The surface this binder covers on SsrA-binding protein is a patch of beta strands bordered by helices and loops, with a phenylalanine and a methionine on the strands and charged side chains nearby. The target comes from an unclassified member of the Caldilineaceae, and the design is a 64-residue minibinder with two helices.

The target sequence is: MAAKSARTKNGRGPAGPRTVATNRRARFNYHLLEEFDAGIQLLGTEIKSIRQGQVNLGDGFVMVRDGEAWLHNVHIAPYSHGNRENHEEMRPRKLLLNKREIRRIAANVAQKGLTTVPVRLYISNHGLAKVVVALAKGKQQHDKRDTIAQRDAQRSMARARKQMYED

The binder starts as: QRPSLAYAIMAVLQTAMQKVLTENPGNEEAKGEIDKTFKIFMELMKVVRELRKAEEAAEAAEAQ

Every structure and outcome here comes from computational assessment of the interface, with nothing measured in a lab. Each variant is compared with the reference, meaning the best design so far, and all mutations are in the binder.

Is P3L deleterious to binding? P3 sits in the binder's opening loop and only grazes the target's N29. No, it is predicted to be neutral. The leucine finds no lasting partner, so its larger hydrophobic surface probably goes unused. The starting design remains the reference.

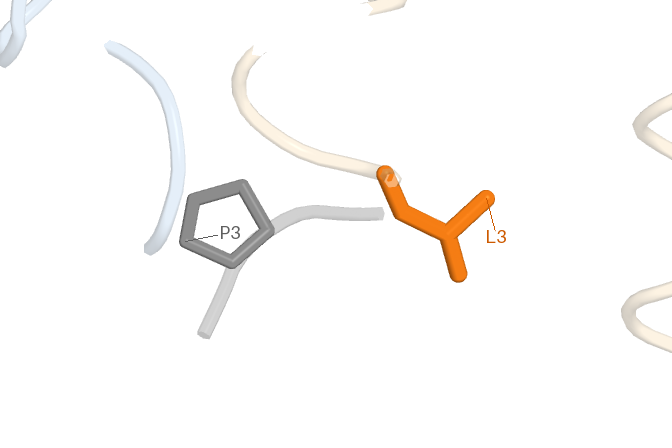
P3L, with the old binder overlaid on the new pose, the old side chain in gray and the new one in orange; target residues, blue in close-ups, are too distant to appear here. Only one of the repeated predictions is pictured each time, with dashes for its possible hydrogen bonds; the text follows the consensus of the predictions, so the two can differ.

Does V12P weaken the interaction? V12 is in the first helix and has no consistent contact with the target. No, the modelled interaction is essentially unaffected, and the reference stays. Proline makes no regular contact either. It often disrupts helices, but any such cost does not show in this comparison.

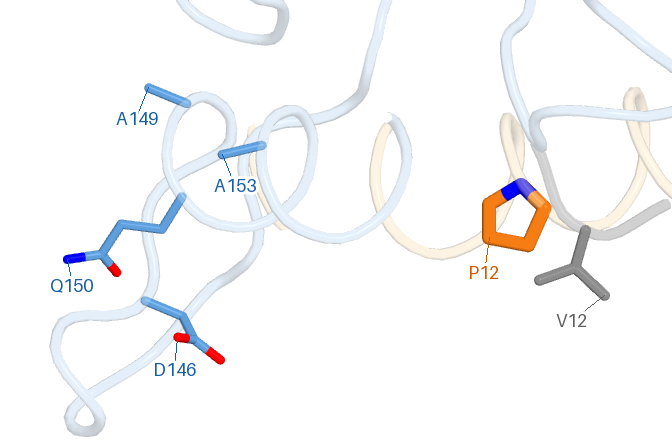
V12P, shown with the target's D146, A149, Q150 and A153.

Is E59P better, worse or a tie? The binder's E59 lies near the end of the second helix, without a stable partner on the target. The prediction is a tie, so glutamate stays. Proline is equally uninvolved, and a hydrogen bond that appears elsewhere, from the binder's Y7 to the target's D59, brings no evident gain.

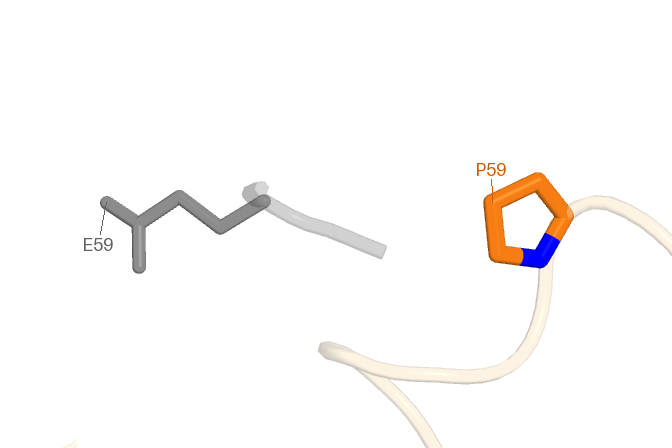
E59P, with the old binder overlaid on the new pose and no target residue near enough to draw.

Is R2Q worth making? R2, in the opening loop, brushes the target's N29. Not for binding, where no change is expected. The glutamine settles on nothing, while farther along the binder R49 picks up a hydrogen bond to the target's N73. The charge at position 2 seems to matter little, and the reference is unchanged.

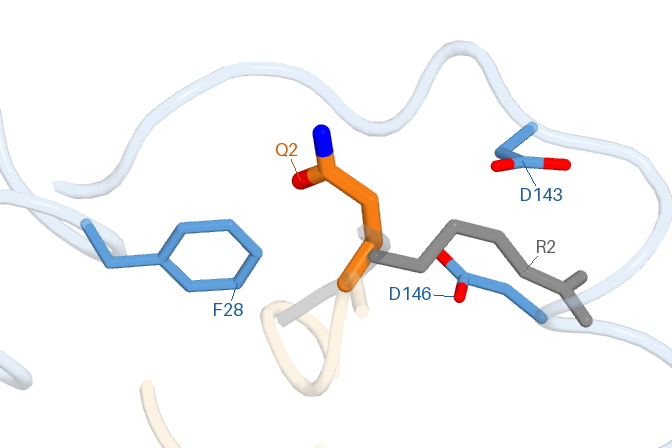
R2Q near the target's F28, D143 and D146, with the old binder overlaid on the new pose.

How does P3I rate as a modification? It replaces the same proline that skims the target's N29. Most likely neutral, by the prediction, and it is not kept. Isoleucine, like leucine, forms no persistent contact, which suggests that this position has little to grip. Elsewhere, the binder's Q14 trades packing against the target's F61 for V109.

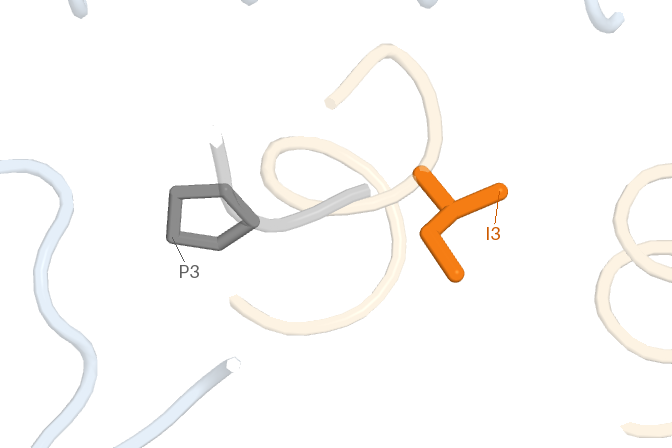
P3I, with the old binder superimposed on the new pose and no target residue within drawing range.

Is R52D harmful to binding? R52, in the second helix, forms a salt bridge with the target's D59 but also lies against the target's R25, another positive charge. No, the computed effect is neutral. Aspartate forms a salt bridge with R25 and gives up the one with D59. Exchanging one charge partner for another plausibly evens out, and the reference keeps its arginine.

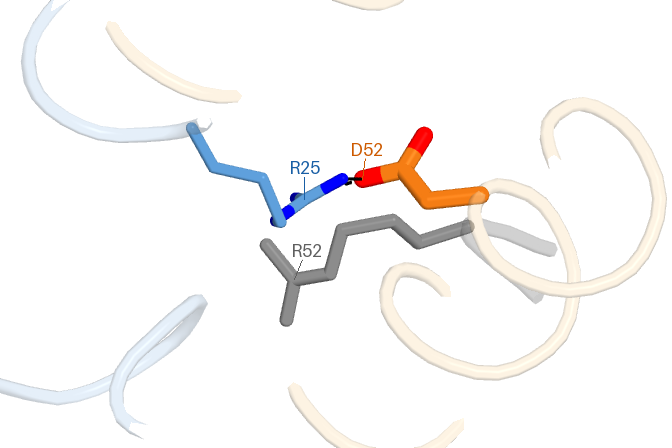
R52D beside the target's R25, with the old binder overlaid on the new pose.

Does Q18I loosen the binder's hold? From the first helix, Q18 nestles among the target's M63, V64, A106, V109 and A110, and hydrogen bonds to the backbone of V64. Yes, predicted binding is far weaker, and glutamine stays. The variant cannot be placed reliably on the target, so there are no new contacts to read. A likely explanation is that isoleucine cannot supply the hydrogen bond, and that its shorter, branched shape fits poorly where glutamine reaches in.

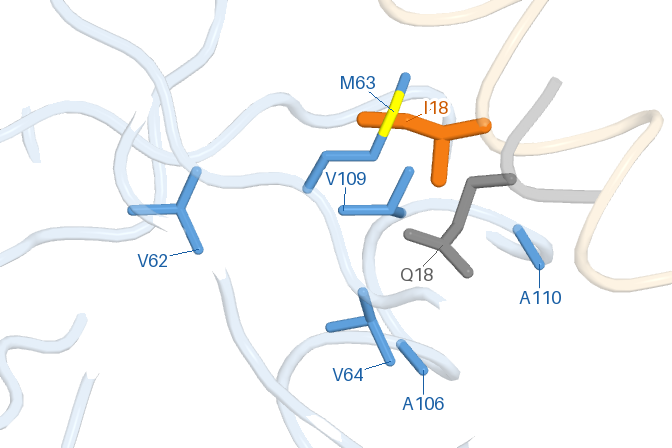
Q18I among the target's V62, M63, V64, A106, V109 and A110.

Does L5Y come out ahead, behind or level? L5 is early in the first helix and makes no sustained contact with the target. It comes out level in the calculation, leaving the reference as it is. Tyrosine offers a ring and a hydroxyl, but neither finds a regular partner, which probably explains the tie.

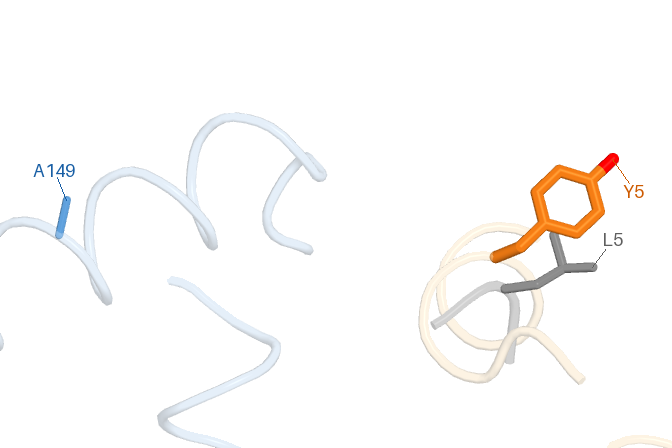
L5Y, shown with the target's A149.

Would G32P be worthwhile? G32 sits near the start of the second helix, with no settled target contact. Probably, yes: a large gain in binding is predicted, and this variant becomes the reference. The contacts do not explain it. Proline does not engage the target either, and the binder loses both the salt bridge from K31 to the target's D66 and the packing of F38 against the target's F61. One possibility is that replacing flexible glycine with rigid proline, which is often comfortable in a helix's first turn, steadies the binder's shape.

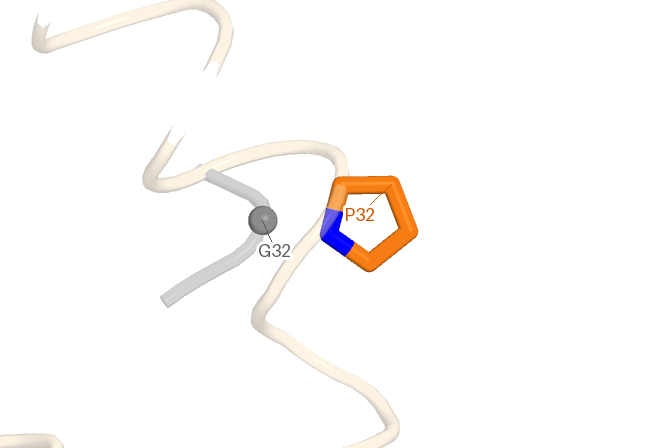
G32P, with the old binder overlaid on the new pose and no target residue close enough to show.

How should we rate E33Y? E33, next to the new proline, has only a glancing contact with the target's M164. The expected effect is neutral, and the mutation is left behind. Tyrosine makes no lasting contact, so this position appears to contribute little to the interface.

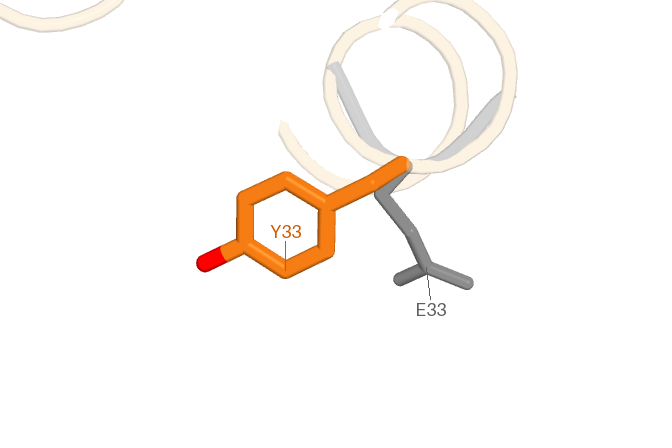
E33Y, with the old binder superimposed on the new pose and the target too distant to draw.

Is M17N deleterious? In the reference, M17 on the first helix rests against the target's M63. Yes, binding is predicted to suffer, so methionine stays. Asparagine still touches M63, but the binder's neighboring Q18 no longer packs against the target's A110. A short polar amide is probably a poorer partner for M63 than a long, pliable hydrophobic chain.

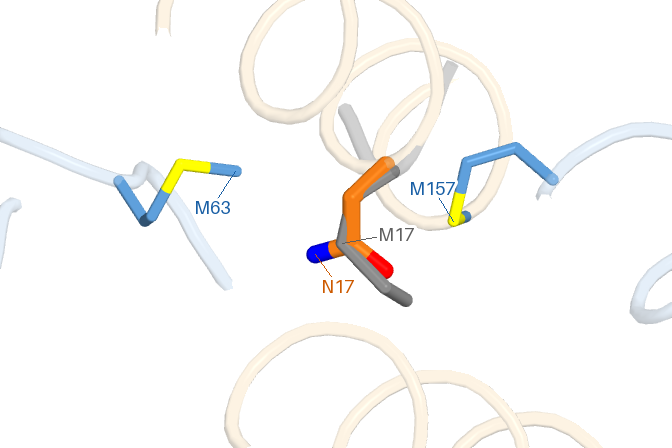
M17N, shown with the target's M63 and M157.

Does P25E weaken the interaction? P25 lies in the loop between the binder's helices and just reaches the target's D66. No, the interaction is predicted to tighten, and the reference now carries G32P+P25E. Glutamate lies against D66 and hydrogen bonds to the backbone of the target's G67. Its reach and its ability to accept a hydrogen bond, both lacking in proline's side chain, may outweigh the cost of approaching another acidic residue.

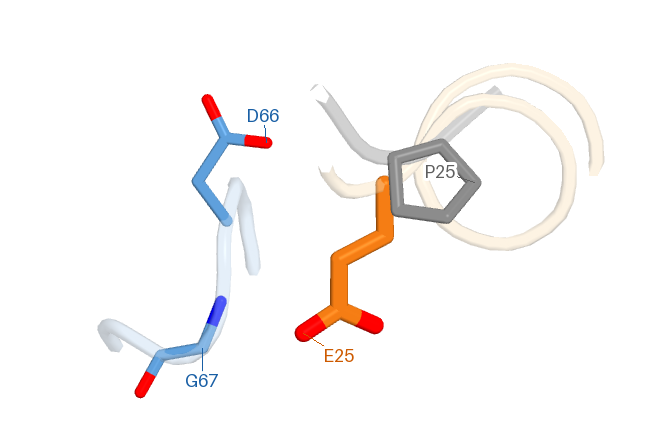
P25E beside the target's D66 and G67.

Is Y7Q a gain, a loss or a tie? Y7, on the first helix, packs against the target's N29 and Y30 and hydrogen bonds to N29. It is a computed tie, so tyrosine stays. Glutamine preserves those contacts and adds a hydrogen bond to the backbone of N29. The aromatic ring seems dispensable when another polar side chain can reach the same partners.

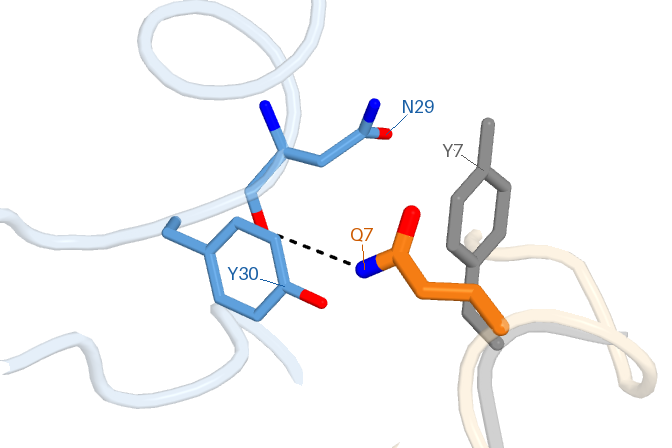
Y7Q with the target's N29 and Y30, the old binder overlaid on the new pose.

Is F41Y worth adopting? F41 extends from the second helix onto the target's F61 and M63. Probably not: binding is predicted to fall sharply, and the reference keeps phenylalanine. Tyrosine still meets both residues, and the binder's T15 even gains a hydrogen bond to the backbone of the target's L114, so the contacts alone do not account for the drop. The added hydroxyl may be costly to bury in a hydrophobic patch, where it would give up its bonds to water.

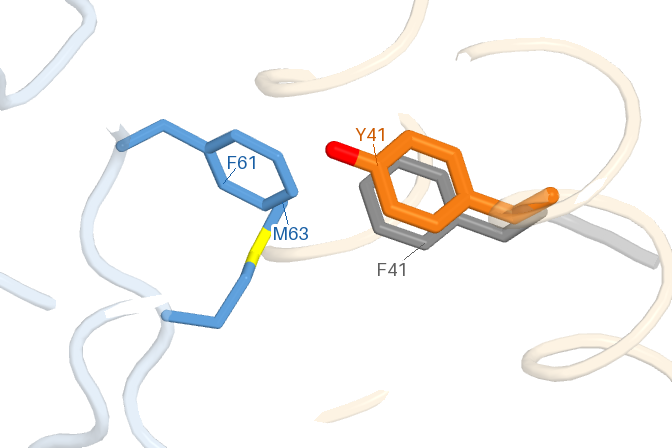
F41Y against the target's F61 and M63.

What is the verdict on R49Q? R49, on the second helix, leans on the target's D59 and forms a salt bridge with it. Most likely neutral for predicted binding, and the reference holds. Glutamine stays against D59 and hydrogen bonds to its backbone and to the target's N73, while the binder's K53 takes up a salt bridge with D59. These replacements plausibly make up for the lost arginine.

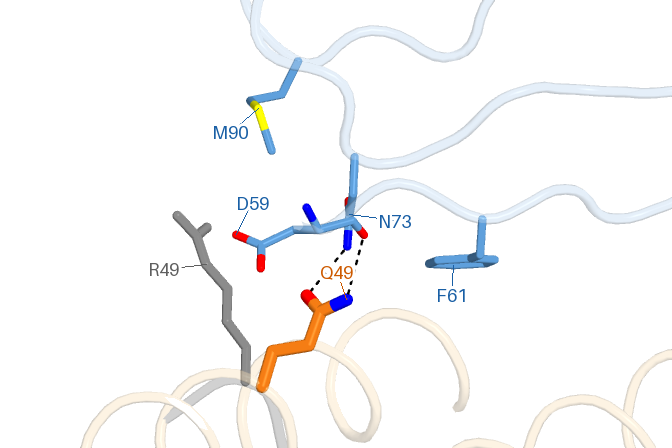
R49Q, shown with the target's D59, F61, N73 and M90.

Does A11D harm binding? A11, in the first helix, makes only faint contact with the target's G113. No, it is modelled as neutral and is not carried forward. Aspartate packs against the target's Y30 and hydrogen bonds to it, and the binder's Y7 gains a hydrogen bond to the target's R25. The price of drawing a charge partly out of water may cancel what these contacts add.

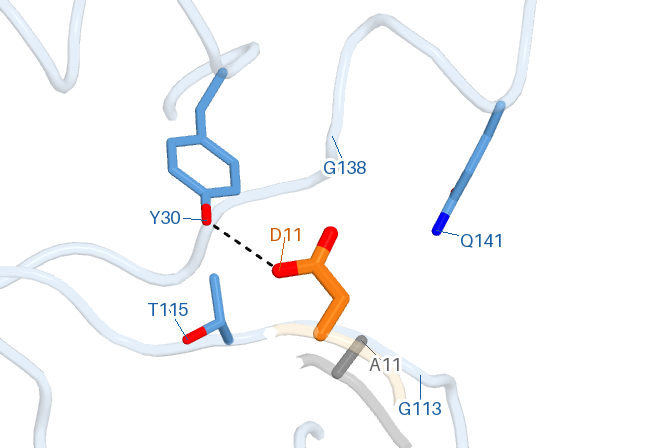
A11D among the target's Y30, G113, T115, G138 and Q141.

The best design overall is G32P+P25E, which has a confidently modelled interface and is predicted to bind far better than the starting design.

Its sequence is: QRPSLAYAIMAVLQTAMQKVLTENEGNEEAKPEIDKTFKIFMELMKVVRELRKAEEAAEAAEAQ

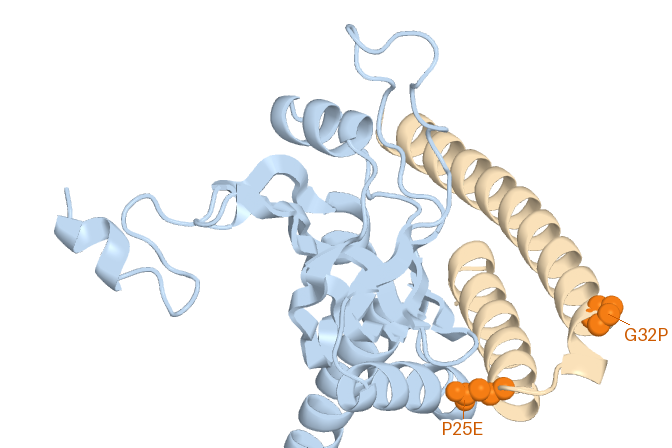
The whole final complex, with the target in pale blue, the binder in pale orange and the side chains changed by G32P+P25E as orange spheres.

So what does this target want from a binder? The predictions favor hydrophobic cover for the target's F61 and M63, supplied by the binder's M17 and F41 alongside L21, M42 and M45. They also favor glutamine at binder position 18, where it both packs and hydrogen bonds to the backbone of the target's V64. The binder's Q14 and T15 add hydrogen bonds nearby, and its D35 pairs with the target's R65, though no variant tests these positions.

Around the turn between the binder's helices, the predictions favor glutamate at 25, reaching the backbone of the target's G67, and proline at 32, which may act through the binder's shape. The polar edge is more forgiving: tyrosine or glutamine at 7, alanine or aspartate at 11, arginine or glutamine at 49, and arginine or aspartate at 52 give similar computed results. What they argue against is adding polarity over the hydrophobic patch, as in M17N and F41Y, or trading the amide of Q18 for a branched hydrophobic side chain such as isoleucine.